The target was the Tol-pal system-associated acyl-CoA thioesterase from Pseudomonadota.

Target sequence: MPAFPEDSVFAHPVRVYYQDTDTGGVVYHASYLNFLERARYEWLRDIGFSVDFLIKEHKTIFLIRSLSIEYFKPAVLDDLLQVTVKVVDMGRSHITLSQQVIRDQVNLVSATIHVVCVSVDNLRPIRIPIPLLQRINP

Starting nanobody, numbered sequentially along its chain: DVQLQESGGGLVQAGGSLRLSCAASGSISSFLLTGWWRQAPGKEREFVARITRGGDTALADSVKGRFTISIDSAENTLALQMNRLKPEDTAVYYCFAVNSYGYWGQGTQVTVSS

Predicted complex (target, then binder):
Amino acid sequence: MPAFPEDSVFAHPVRVYYQDTDTGGVVYHASYLNFLERARYEWLRDIGFSVDFLIKEHKTIFLIRSLSIEYFKPAVLDDLLQVTVKVVDMGRSHITLSQQVIRDQVNLVSATIHVVCVSVDNLRPIRIPIPLLQRINP
Amino acid sequence: DVQLQESGGGLVQAGGSLRLSCAASGSISSFLLTGWWRQAPGKEREFVARITRGGDTALADSVKGRFTISIDSAENTLALQMNRLKPEDTAVYYCFAVNSYGYWGQGTQVTVSS
Repeated sequence: MPAFPEDSVFAHPVRVYYQDTDTGGVVYHASYLNFLERARYEWLRDIGFSVDFLIKEHKTIFLIRSLSIEYFKPAVLDDLLQVTVKVVDMGRSHITLSQQVIRDQVNLVSATIHVVCVSVDNLRPIRIPIPLLQRINP
Repeated sequence: DVQLQESGGGLVQAGGSLRLSCAASGSISSFLLTGWWRQAPGKEREFVARITRGGDTALADSVKGRFTISIDSAENTLALQMNRLKPEDTAVYYCFAVNSYGYWGQGTQVTVSS
């Protein structure tokens, strides 16, 4: 059971706060979706394509088409998590991401995220900006 | 869970005005983009107007100069001011909002009589 992301895989730290947990200090299933989302935004920022930049310079946003998530072990209040982002497939207007939530080298949650690139003007699918493709697909 | 609710639709004579509003269950300013689409009987849903979180607007050519889109942060609503209405504007108007997901309202009927 692999506990570490590979060296080239983006990871973003997330501290679990009370608002993320139920009364017993266990992270809500829905809270993991927020952790995954924050990591995706920080990943885009890290490669130079923040959400605001994509909207302004490329008239582009990403929408989730589908998401599958598997919960192996719970996170709890005050855990320090590493949330990974890895591109596992891409096409003209879509990207498939694999994400993991890791505590102390143990994989707690795995997710597959299918996103589509759409125009901010009319919300129809459009081609991923070429500069972004070049950063994702080395 | 995001819920969007439109209001302000109704029957109006050609040349008249209506103001549509869309209320969100969460903060309207948390979305990257909000807007309006419409669907006339027997036609596909078509884009009307959108506004980004940064305030940039776009309107369909058919409504430019007549419609204005805005966000009222104090009321936590998205608005569509529709002036000089034409019978061709008759449709169900849907509020739309985007973060990582897209959300639609239930729609409000606008009917413009000649």

None of these binders was made or assayed; all structures and binding effects are predictions.

## Trial 1: L32F+D56S+S100N

The first trial altered all three binding loops. L32 in CDR1 rested against target V51 and I55, while D56 in CDR2 had no steady partner. S100 in CDR3 hydrogen-bonded to target E37 and lay against target I64, pairing with it backbone to backbone.

The L32F+D56S+S100N variant was predicted to bind far less strongly, and the starting design was kept. The variant could not be placed reliably on the target, so there were no new contacts to explain the loss, and no single substitution could be blamed.

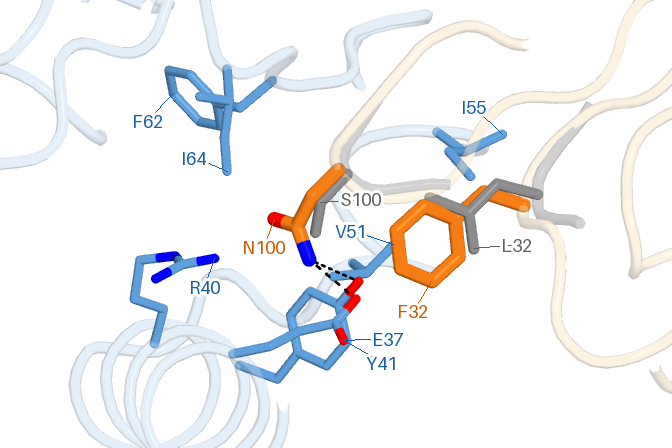
S100N and L32F near target E37, V51, I55 and I64, with old side chains in gray, new ones in orange and target residues in blue. Throughout, dashed lines are the polar contacts of just the one model drawn; the description keeps to bonds found in a majority of the models.

## Trial 2: G54L+A58K+N99Y

In CDR2, G54 made no lasting contact and A58 only grazed target D121. N99 in CDR3 brushed target Y41, F62 and L63.

In the prediction, G54L+A58K+N99Y favored binding, and the variant became the best design so far. L54 lay against D52, I55 and K56 on a target helix, K58 reached target D121, and Y99 settled on target E37 and Y41. Among other shifts, binder S100 gained a hydrogen bond to target Y41. The larger side chains probably covered surface that the small ones had left unused, although their separate contributions were unresolved.

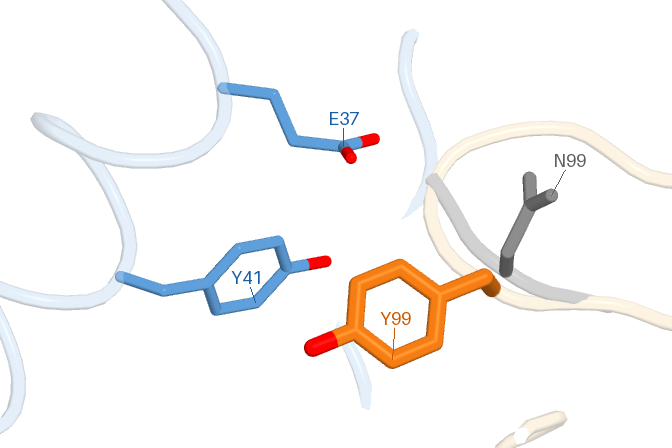
N99Y beside target E37 and Y41.

## Trial 3: V98I+Y99N+Y101F

Within CDR3, V98 touched target I61 and L63, Y99 covered target E37 and Y41, and Y101 leaned on target I64.

With V98I+Y99N+Y101F, the binder's engagement was expected to be impaired, and the substitutions were dropped. I98 contacted target I61 and L123, and F101 stayed on I64, but N99 merely skimmed target F62. Binder S100 also lost its hydrogen bond to Y41. Removal of the ring at position 99 was a plausible cause, though this trial did not isolate it.

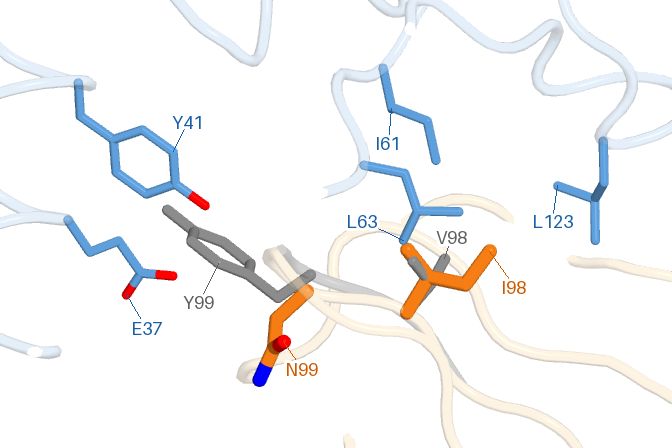
V98I and Y99N with target E37, Y41, I61, L63 and L123.

## Trial 4: L33S

L33 in CDR1, which made a nonpolar contact with V120 in a target loop, was replaced by serine.

The L33S variant was computed to bind much more weakly than the best design so far and was discarded. No dependable bound arrangement emerged. A small polar side chain presumably could not shield the valine from water as leucine had.

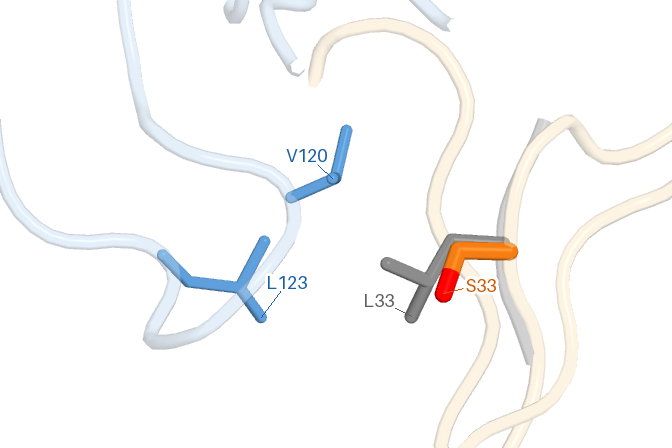
L33S, laid onto the earlier design's pose, with target V120 and L123.

## Trial 5: G102L

This substitution put leucine in place of G102, a CDR3 residue with no consistent target contact.

G102L was predicted to favor binding and was carried forward. The new side chain met target L63 and L123, while framework residue W37 of the binder gave up its contact with L123. Clustering leucine with two other leucines likely buried enough nonpolar surface to outweigh that loss.

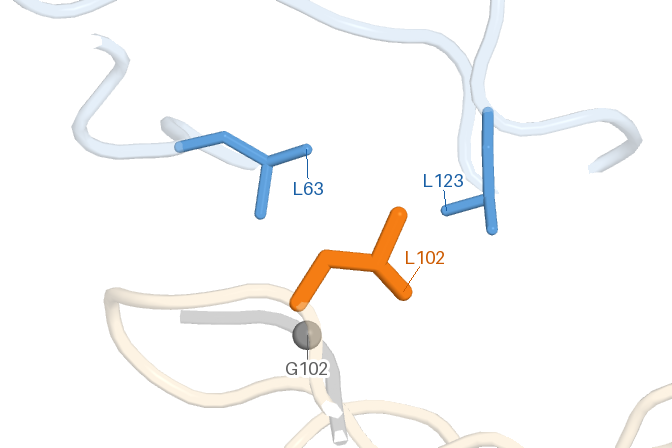
G102L with target L63 and L123.

## Trial 6: Y101F

Y101F, now on its own, removed the hydroxyl from the CDR3 ring that rested on target I64.

The binder's modelled engagement was essentially preserved, and the best design so far kept its tyrosine. F101 still lay on I64 and also touched target L67. The hydroxyl therefore seemed to matter little, as might be expected against an aliphatic partner.

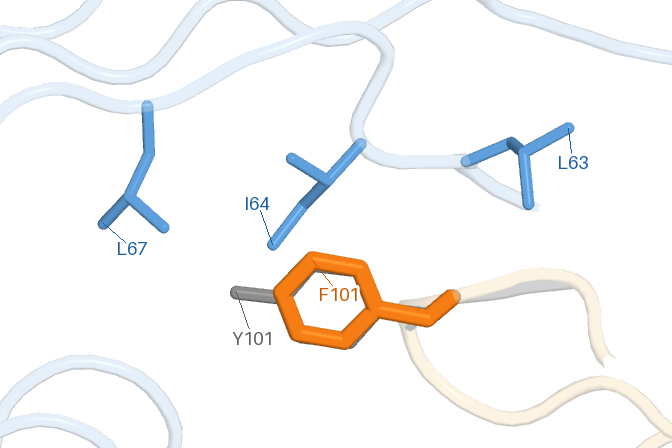
Y101F near target L63, I64 and L67.

## Trial 7: S100L

Leucine replaced S100 in CDR3. The serine hydrogen-bonded to target E37 and Y41, besides touching target I64 and pairing with its backbone.

The S100L variant was expected to bind less strongly and was set aside. L100 kept the backbone pairing and lay against E37 and I64, but had no hydroxyl for the other bonds. Binder Y99 gained a hydrogen bond to E37 while leaving Y41, and binder L102 left target L63. This polar spot apparently suited a small hydrogen-bonding group better than added hydrocarbon.

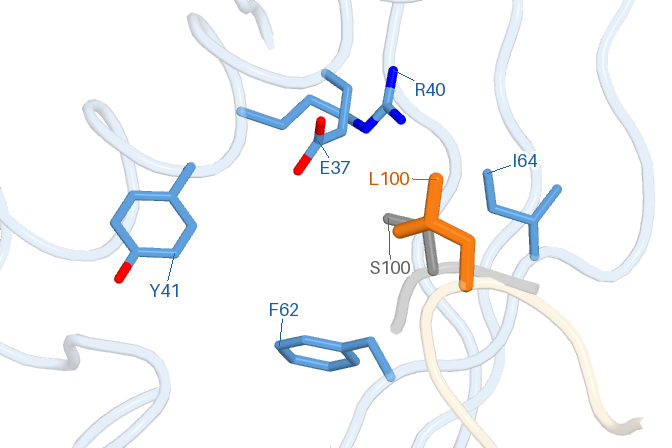
S100L among target E37, R40, Y41, F62 and I64.

## Trial 8: V98A

V98 in CDR3, which at this stage contacted target I61, was shortened to alanine.

V98A favored binding in the computed comparison, giving a new best design so far. A98 only grazed target I61 and L63, and contacts disappeared between binder L33 and target L123 and between binder L102 and target L63. These changes did not explain the gain. One possibility was that a smaller, unbranched residue let the loop sit with less strain.

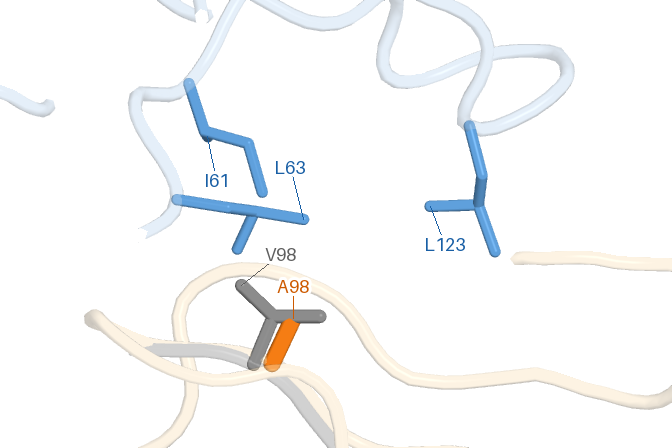
V98A with target I61, L63 and L123.

## Trial 9: R50L

R50 in CDR2 formed a salt bridge with target D121, lay against target V120 and hydrogen-bonded to its backbone. It also sat near the like charge of target K59.

Once the binder took on R50L, its predicted engagement was impaired, so arginine stayed. L50 simply rested against D121. Any relief from repulsion by K59 was probably too small to repay the lost salt bridge and hydrogen bond.

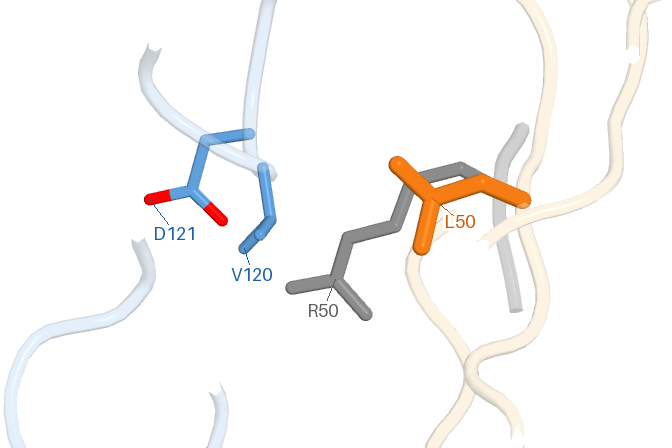
R50L beside target V120 and D121.

## Trial 10: L102W

L102 in CDR3, now in contact with target L123, was enlarged to tryptophan.

The L102W variant was modelled as binding less strongly, and leucine was retained. W102 reached both L63 and L123 of the target. Elsewhere, binder F47 met L123 and binder K58 bonded to the backbone of target D121, but binder L33 and W37 lost target V120 and N122, respectively. The bulky indole may have shifted the fit against this target loop at a cost the added contacts did not cover.

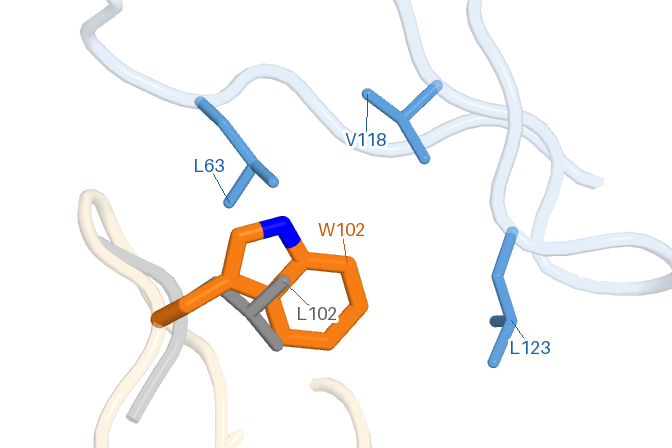
L102W with target L63, V118 and L123.

## Trial 11: R53Y

R53 in CDR2, which formed a salt bridge with D52 on a target helix, was changed to tyrosine.

R53Y was predicted to disfavor binding heavily and was not adopted. Y53 hydrogen-bonded to D52 and leaned on target I55. Several other contacts rearranged, with binder L32 and L33 both losing target I61. The penalty probably combined the loss of charge pairing with a disturbance of the nonpolar contacts nearby.

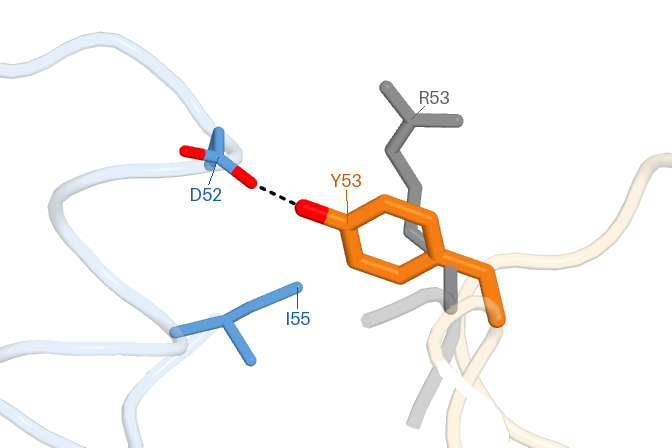
R53Y beside target D52 and I55.

## Trial 12: R53N

The same binder arginine, paired with target D52, was next exchanged for the shorter, neutral asparagine.

With R53N in place, engagement was computed to be impaired, and the best design so far stood. N53 made a hydrogen bond to D52, and the other contacts held. This cleaner comparison suggested that a neutral hydrogen bond could not stand in for the salt bridge.

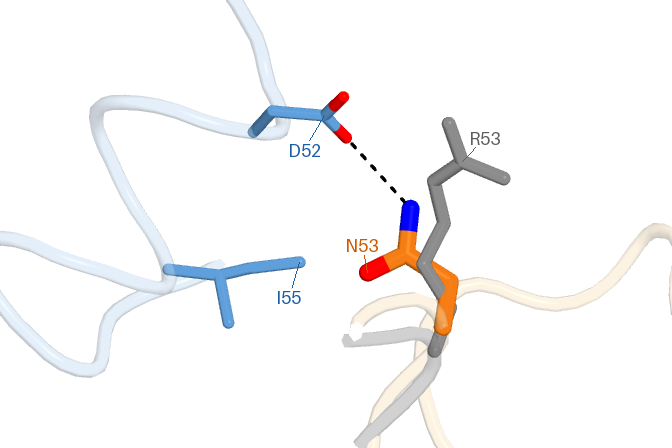
R53N with target D52 and I55.

## Trial 13: R53H

Histidine was also tried in place of binder R53, the salt-bridge partner of target D52.

The R53H variant had weaker predicted binding and was rejected. H53 hydrogen-bonded to D52, binder L54 slipped off target I55, and binder L102 regained target L63. Histidine is mostly uncharged near neutral pH, so all three replacements were consistent with a preference for positive charge opposite the aspartate.

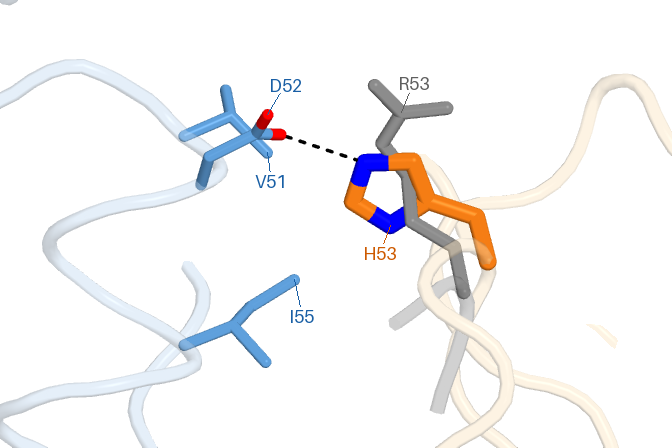
R53H near target V51, D52 and I55.

## Trial 14: L33Y

L33 in CDR1, by now touching both I61 and V120 of the target, was replaced by tyrosine.

L33Y was expected to disfavor binding severely, and leucine remained. The variant had no well-defined position on the target, which left the cause uncertain. Together with L33S, the result suggested a site suited to a medium-sized aliphatic side chain, with serine too small and polar and tyrosine too bulky.

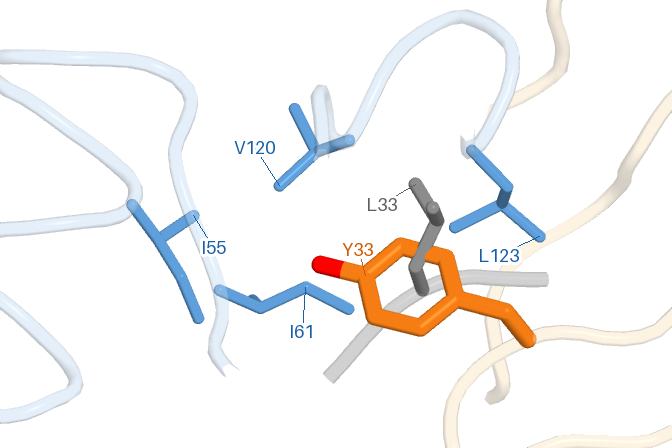
L33Y with target I55, I61, V120 and L123.

## Trial 15: L32Y

The neighboring CDR1 residue, L32, sat on a nonpolar patch formed by target V51, I55 and I61.

When the binder took on L32Y, its modelled engagement was impaired, and the substitution was dropped. Y32 kept V51 and I55 and reached target Y41 and D52, but left I61. Although binder Y99 gained a backbone hydrogen bond to Y41, binder L33 lost I61, L54 lost I55, and R50 lost its bond to the backbone of target V120. The larger ring seemed to gain its reach at the expense of other binder residues.

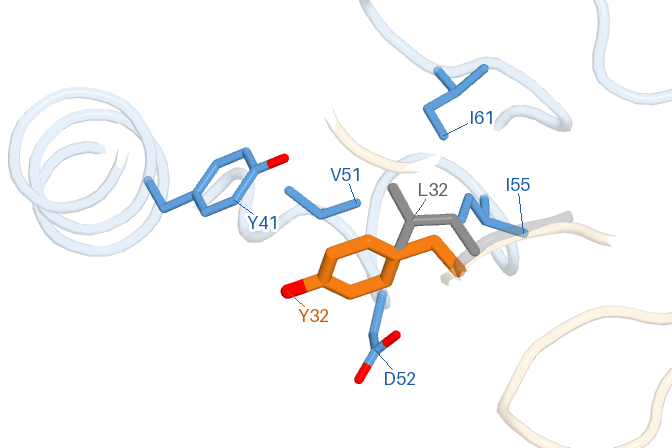
L32Y among target Y41, V51, D52, I55 and I61.

## Trial 16: K58S+Y99P+Y101F

K58 in CDR2 lay against target D121 and formed a salt bridge with it. In CDR3, Y99 covered target E37 and Y41, and Y101 touched target I64.

The K58S+Y99P+Y101F variant was predicted to bind far less strongly and was not kept. S58 found no steady partner, P99 made only glancing contacts, and binder S100 lost its hydrogen bond to Y41, while F101 remained on I64. Because Y101F alone had been neutral in an earlier design, the loss more likely came from K58S, Y99P or both.

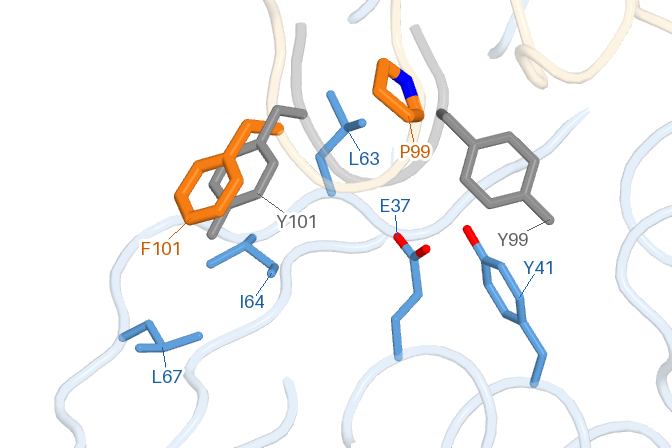
Y99P and Y101F with target E37, Y41, L63, I64 and L67.

## The final design

The best design overall came from trial 8 and carried G54L+A58K+V98A+N99Y+G102L. It was predicted to bind far better than the starting nanobody, and its interface was modelled with confidence.

Final sequence: DVQLQESGGGLVQAGGSLRLSCAASGSISSFLLTGWWRQAPGKEREFVARITRLGDTKLADSVKGRFTISIDSAENTLALQMNRLKPEDTAVYYCFAAYSYLYWGQGTQVTVSS

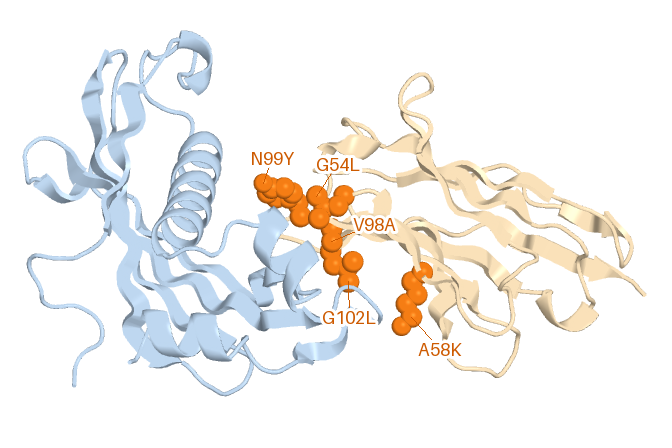
The whole final complex, with the target in pale blue, the binder in pale orange and the side chains that differ from the start as orange spheres.

The predictions favored aliphatic side chains against the target's nonpolar surface. Binder L32 and L33 covered target V51, I55, I61 and V120, and binder T52 and L54 added to the contact around I55. Binder L102 joined W37, F96 and W104 around target L123.

At the target's acidic residues, the predictions favored positive partners: binder R53 for D52, and R50, accompanied by K58, for D121. In CDR3, the preferred arrangement had a small alanine at 98, tyrosine at 99 against target E37 and Y41, and serine at 100 bonding to both while pairing with the backbone of target I64. Either tyrosine or phenylalanine served at 101. The support for L54, K58 and Y99 applied to them as a group.

By the same predictions, the changes to avoid were removing the charge at binder position 50 or 53, replacing S100 with a larger nonpolar residue, shrinking L33 to a polar one, and putting large aromatic rings in place of the leucines at 32, 33 or 102.